# Side-chain swaps in a nanobody against RelE

Our target is the addiction module toxin RelE, from Bacteroidota.

Target sequence: MVIITKTTIEKYARRHTVAAEPLNTWYATAKAADWGHFPDVRNTFKSADYVGNNRIVFNIKGNDFRLIALVLFSTRTMFILWFGTHAEYDKINKLVGAKNIEYED

Starting nanobody, numbered sequentially along the chain: EVQLVESGGGLVQPGGSLRLSCAASGRTSSILFIGWFRQAPGQEREFVALILWRSGRTDYSDSAKGRFTISRDNAKNTVYLQMNSLKPEDTGVYFCAALDRSNLNKLYWGQGTQVTVSS

Predicted complex (target, then binder):
Amino acid sequence: MVIITKTTIEKYARRHTVAAEPLNTWYATAKAADWGHFPDVRNTFKSADYVGNNRIVFNIKGNDFRLIALVLFSTRTMFILWFGTHAEYDKINKLVGAKNIEYED
Amino acid sequence: EVQLVESGGGLVQPGGSLRLSCAASGRTSSILFIGWFRQAPGQEREFVALILWRSGRTDYSDSAKGRFTISRDNAKNTVYLQMNSLKPEDTGVYFCAALDRSNLNKLYWGQGTQVTVSS
């Protein structure tokens, strides 16, 4: 998959140092993957959750962190929208909804 | 809607260089990125390079790293792909594509420009 961008993943790893190795492992696995549809994502990451509007939620470091991505399967492209702790995810999901998260540059 | 027009393709010998252009027009104020993809006959379209519109950050495929450079001219809404050390494997139709904030569910594609690397 094309991942936009690795620099965003590096920023999240610096903000949450305990997630750095799990984030880098997730990135390497996702970059090497060739997902044509959501079941392929579930074959790679069993806990991945499709939340609507092309958004997929990944667990990072077990249940400690969440990553939200926009995935365009037709072009094998994914866009990193949000990363945070499970508690931060529950707050933003309740206030905004994971399917409604927008990219910020 | 965003409209994209590619140019600069052609026939070049192995080891040669080309510069592709992608001119963006229409509603360009909400572009998130512009990227280059390529397609050889009978092959799937593959990623080559992208540039984020606001930050100017770039990313490349493994096959493009060290040989290709993506850049932009903000004044002209134009993105360039400088391709150096071209190989026969680089032959294909090169498309530019845009992701626009108004519709995150699709890419906007140009018509493509042919690149042929052959002796």

Every structure and effect I describe comes from a computed model of the interface, and none is measured.

## 1. L107->D

We begin in the binder's CDR3. With L107->D in place, predicted binding is weaker than for the starting design, our incumbent. The swap trades a hydrophobic side chain for a negative charge, but neither binder settles into a reliable position on the target, so we have no contacts to explain the loss.

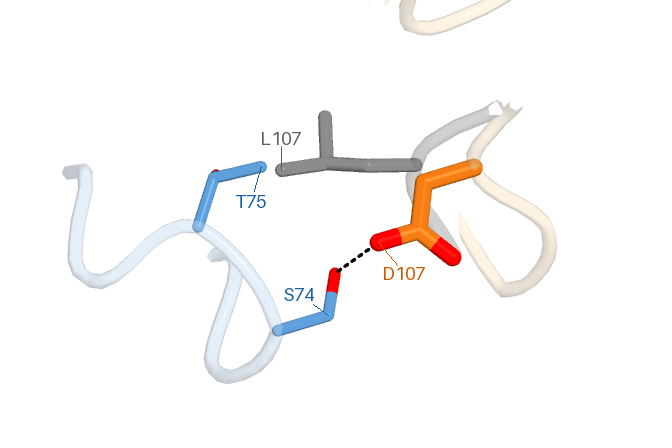
L107->D near target S74 and T75, with the old binder overlaid on the new pose, the old side chain gray, the new one orange and target residues blue. Only one of the repeated predictions is pictured each time, with dashes for its possible hydrogen bonds; the text counts only contacts that most of the models share.

## 2. N105->Y

After N105->Y, also in CDR3, we expect a loss in affinity relative to the incumbent. A small polar amide becomes a large aromatic ring. Placement is uncertain both before and after, so I cannot say whether the extra bulk or the missing amide matters.

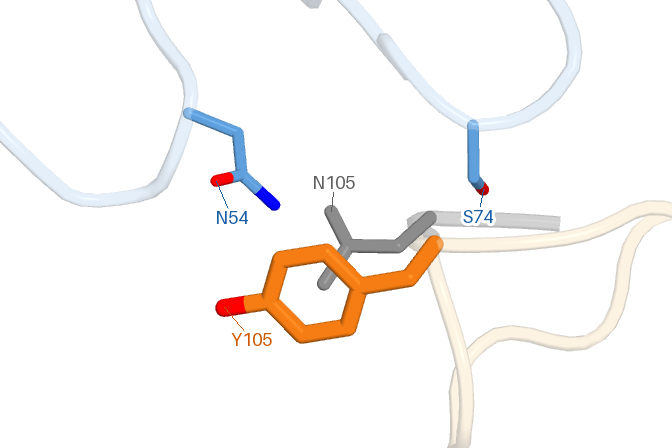
N105->Y with target N54 and S74, the old binder overlaid on the new pose.

## 3. L104->P

Move one residue back along the loop. The short version for L104->P: likely no change in predicted binding. Proline restricts the backbone and removes leucine's reach, yet the binder is no more clearly docked than before. A tie between two uncertain complexes tells us little about this position.

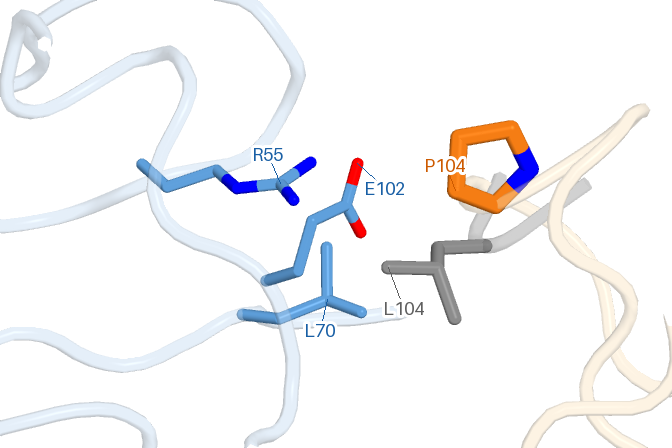
L104->P with target R55, L70 and E102.

## 4. F33->K

Now to CDR1, where F33->K gives a weaker predicted binder than the incumbent. A flat, nonpolar ring gives way to a flexible, positively charged chain. Losing hydrophobic surface could be the cost, though neither model is dependable enough to show it.

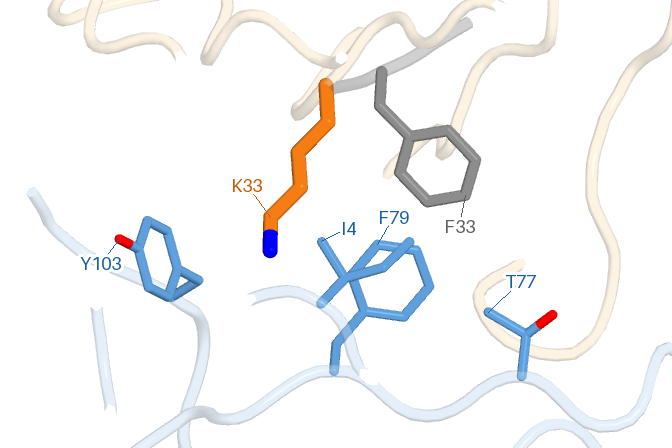
F33->K with target I4, T77, F79 and Y103.

## 5. D59->M

With D59->M in CDR2, modelled binding is weaker than for the incumbent. This swap runs the other way chemically, removing a charge and adding a nonpolar chain. The docking remains unresolved, so the cause is open, but notice that added hydrophobicity is no automatic gain.

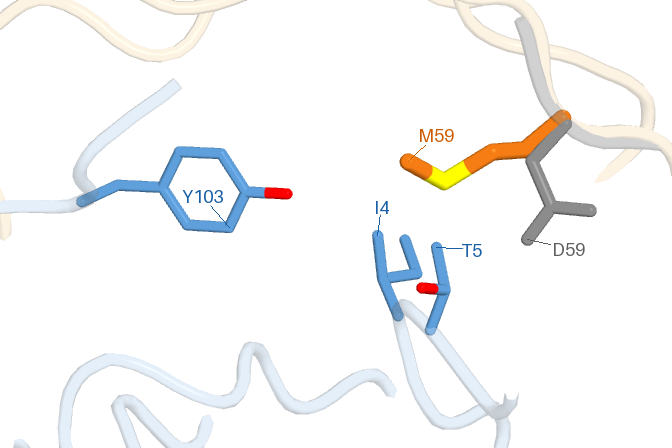
D59->M with target I4, T5 and Y103, the old binder overlaid on the new pose.

## 6. N105->F

After N105->F, the binder is predicted to lose affinity against the incumbent. Again there are no trustworthy contacts, but we can compare variants. Tyrosine and phenylalanine both fare worse at this CDR3 position, which suggests that the trouble lies in the large ring or the lost amide, whether or not a hydroxyl is present.

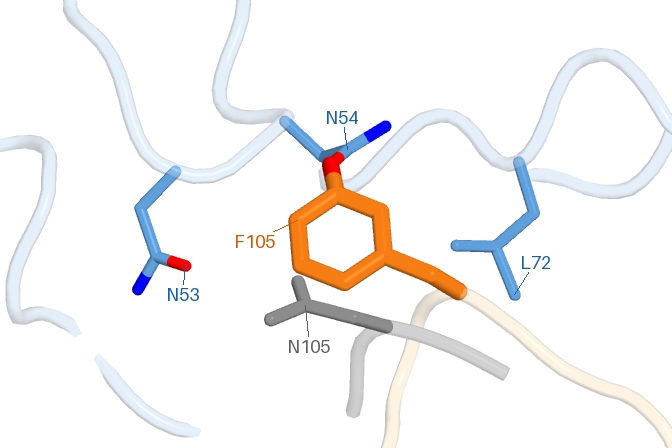
N105->F with target N53, N54 and L72.

## 7. L107->A

For L107->A, the prediction is better binding, and this variant becomes the incumbent. We go from an uncertain placement to a defined one, in which the binder's A107 just grazes the target's loop residues S74 and T75.

So light a contact hardly explains the gain. My inference is that shortening this CDR3 side chain lets the rest of the binder seat itself. Aspartate is also smaller than leucine and fared worse, so the position may need something both very small and uncharged.

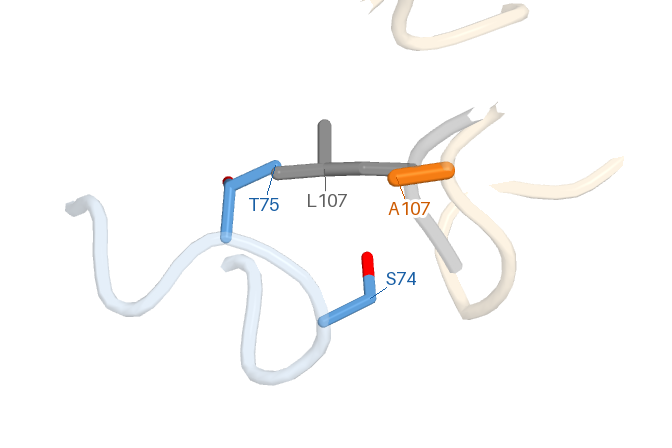
L107->A with target S74 and T75, the old binder overlaid on the new pose.

## 8. F33->S

With A107 carried forward, F33->S makes a weaker predicted binder than the incumbent. Now we can see what this CDR1 ring does: it rests against the target's T75 and F79, the latter on a strand. Serine only brushes F79.

The surroundings shift too. The binder's L32 and L99 pick up target F79, while its L52 loses F79 and its L104 loses target N54. Apparently that rearrangement cannot make up for the missing ring.

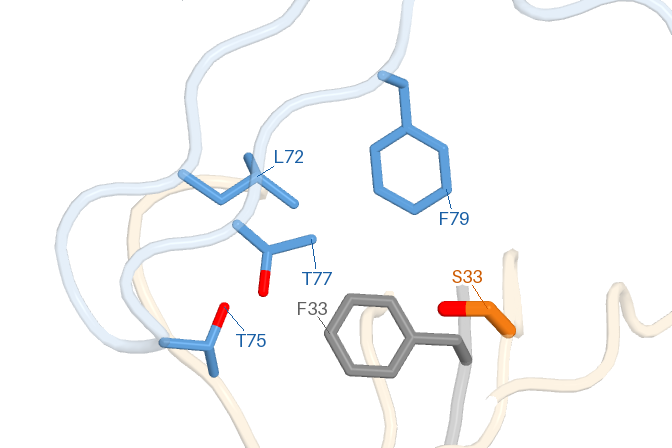
F33->S with target L72, T75, T77 and F79.

## 9. S55->H

With S55->H in CDR2, computed binding is weaker than for the incumbent. The serine sits at the edge of contact with D105, the target's last residue. With histidine, the binder has no reliable placement. A ring may be too bulky here, although so faint an original contact leaves that a guess.

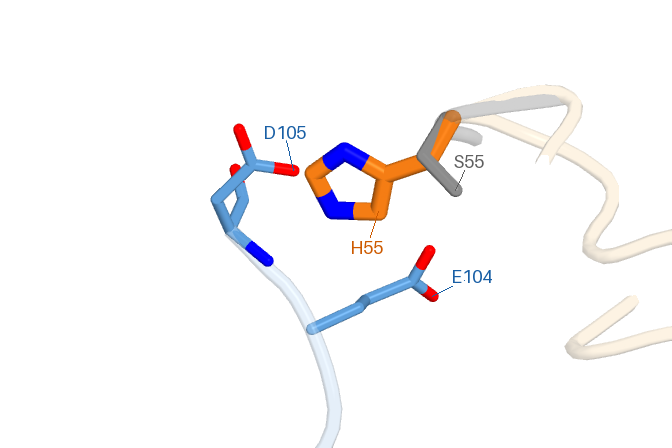
S55->H with target E104 and D105, the variant overlaid on the earlier design's pose.

## 10. F33->H

After F33->H, we expect lower affinity than the incumbent's. Histidine keeps a flat ring in CDR1 and still lies against the target's F79, but the contact with target T75 disappears. A smaller, more polar ring seems unable to cover the surface that phenylalanine spans.

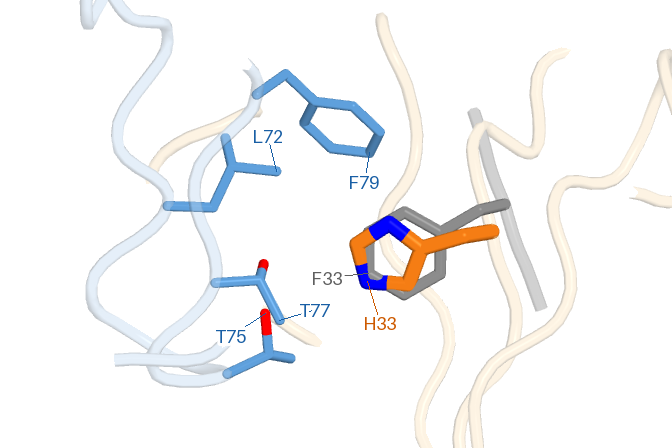
F33->H with target L72, T75, T77 and F79.

## 11. L50->M

The short version for L50->M, in CDR2: binding is predicted to be worse. The incumbent's leucine nestles against I4 on the target's N-terminal strand, while the variant cannot be docked with confidence. Both side chains are hydrophobic and similar in size, so shape may matter: branched leucine could fit that isoleucine better than linear, flexible methionine.

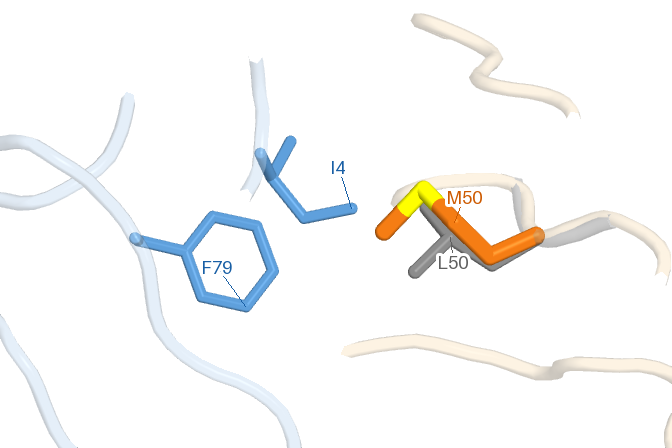
L50->M with target I4 and F79, the variant overlaid on the earlier design's pose.

## 12. L52->P

Staying in CDR2, L52->P gives a far weaker predicted binder than the incumbent. The leucine is another partner of the target's F79, and with proline the model loses its defined docking. Proline shortens the hydrophobic reach, removes a backbone hydrogen-bond donor and may distort the loop. This variant cannot separate those effects.

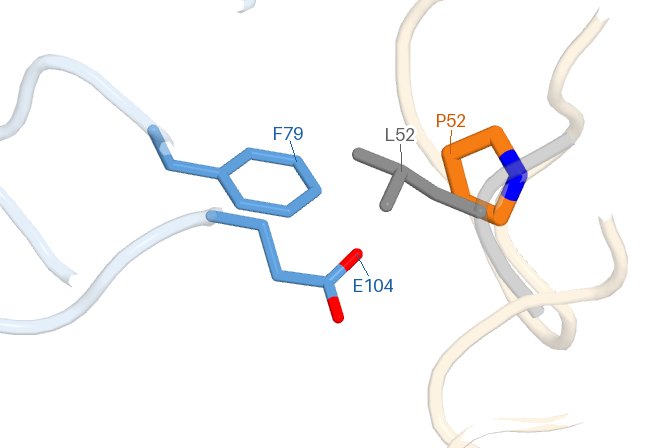
L52->P with target F79 and E104, the variant overlaid on the earlier design's pose.

## 13. L32->Y

With L32->Y in CDR1, predicted binding is far weaker than for the incumbent. The leucine leans on Y103 in the target's C-terminal tail. Tyrosine brings both a larger ring and a polar hydroxyl, and the complex becomes uncertain. Either feature could be hard to accommodate, and we have no new contacts to tell us which.

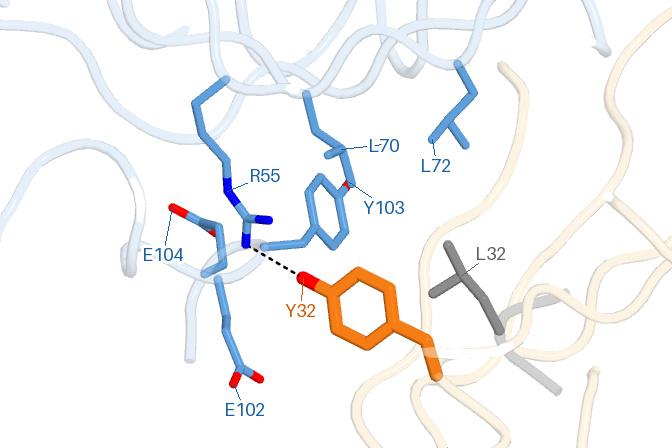
L32->Y with target R55, L70, L72, E102, Y103 and E104.

## 14. F33->L

After F33->L, the modelled affinity falls below the incumbent's. Phenylalanine bridges target T75 and F79, whereas leucine leaves the binder without a convincing position. Lysine, serine, histidine and now leucine all do worse at this CDR1 site. Together, they suggest that it needs a ring that is both large and nonpolar.

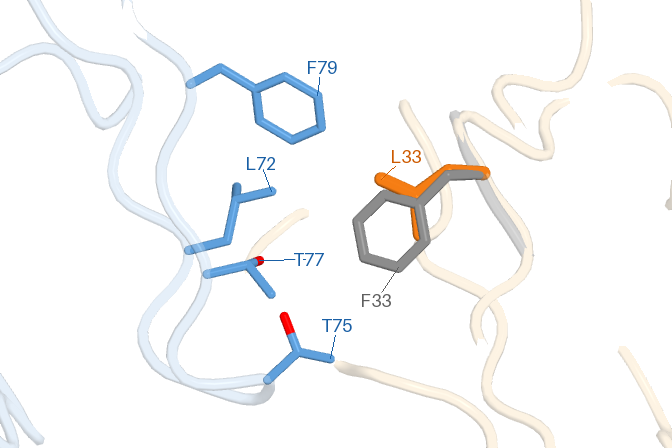
F33->L with target L72, T75, T77 and F79, the variant overlaid on the earlier design's pose.

## 15. L99->V

For L99->V in CDR3, the forecast is better binding, so V99 joins A107 in the incumbent. Leucine and valine both sit against L72 on a target strand. The contacts change elsewhere: the binder's L32 gains target F79, and its D59 loses target T5.

Perhaps the shorter side chain keeps the hydrophobic contact while letting CDR1 settle closer. That is an inference, since the partner of the swapped residue stays the same.

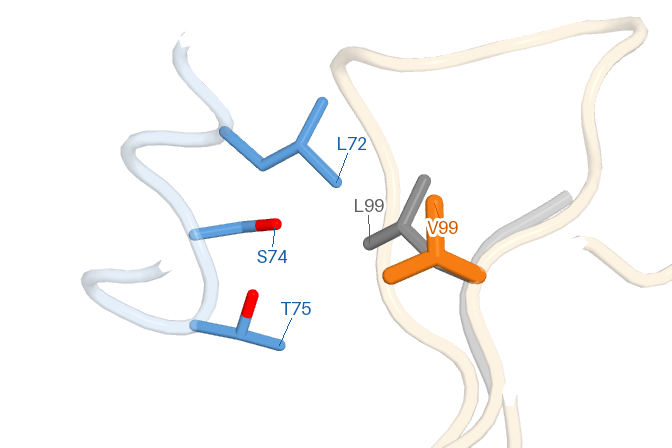
L99->V with target L72, S74 and T75.

## 16. L32->F

Back in CDR1, L32->F makes a stronger predicted binder than the incumbent, and we keep it. Where leucine meets the target's F79, phenylalanine reaches L70, L72, F79 and Y103. Next door, the binder's F33 also gains target L72. The ring appears to fill a hydrophobic patch between the target's strands and its tail.

Why does tyrosine fare so differently? Its hydroxyl may be costly to bury among those side chains. But tyrosine is tested alongside L99 and phenylalanine alongside V99, so the hydroxyl is not the only difference.

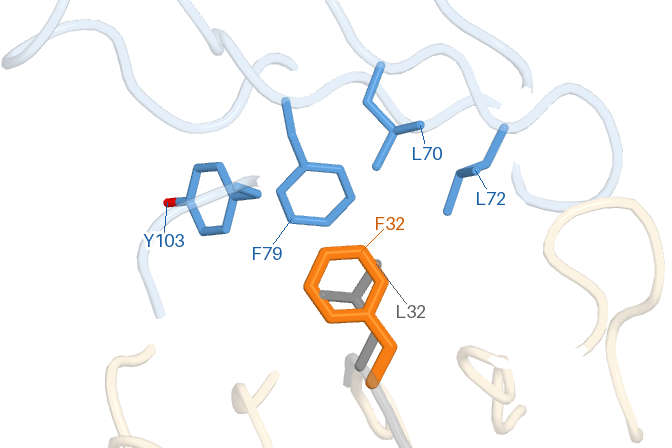
L32->F with target L70, L72, F79 and Y103.

## What this target wants

The best design overall carries L107->A, L99->V and L32->F. Its predicted binding is far better than the starting design's, and its interface is modelled with confidence.

Final sequence: EVQLVESGGGLVQPGGSLRLSCAASGRTSSIFFIGWFRQAPGQEREFVALILWRSGRTDYSDSAKGRFTISRDNAKNTVYLQMNSLKPEDTGVYFCAAVDRSNLNKAYWGQGTQVTVSS

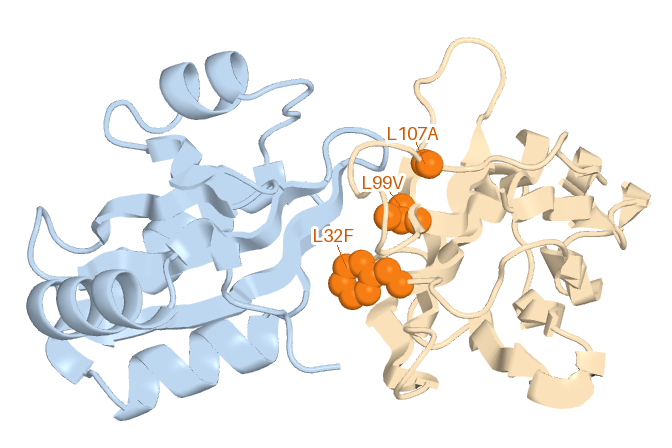
The whole final complex, with the target pale blue, the binder pale orange and the side chains that differ from the start as orange spheres.

The predictions favor a hydrophobic center built on the target's L70, L72 and F79. Phenylalanines at binder positions 32 and 33 cover it, extending to target Y103 and T75 respectively. Around them, the models favor a compact valine at 99 against target L72, leucine at 50 against target I4, and leucine at 52 against target F79 and the tail. The binder's L104 adds contact with target L70 and L72. Its framework residues F37 and F47, which no variant tests, meet target T75 and V2.

The rim is more polar. The target's terminal D105 forms a salt bridge with the binder's R101 and hydrogen bonds with its R54, through the backbone, and S55. The binder's N105 hydrogen-bonds to target N54, and its D59 lies against target I4. The predictions favor keeping small polar residues at binder positions 55, 59 and 105, and a very small, uncharged one at 107.

On the binder, they argue against tyrosine at 32, the tested replacements for F33, methionine at 50 or 59, proline at 52, histidine at 55, aromatic rings at 105 and aspartate at 107. Some of those lessons come from uncertain complexes, so hold them more loosely. Overall, the models favor nonpolar rings where the target offers a broad hydrophobic surface, with compact side chains nearby that seem to leave those rings room to settle.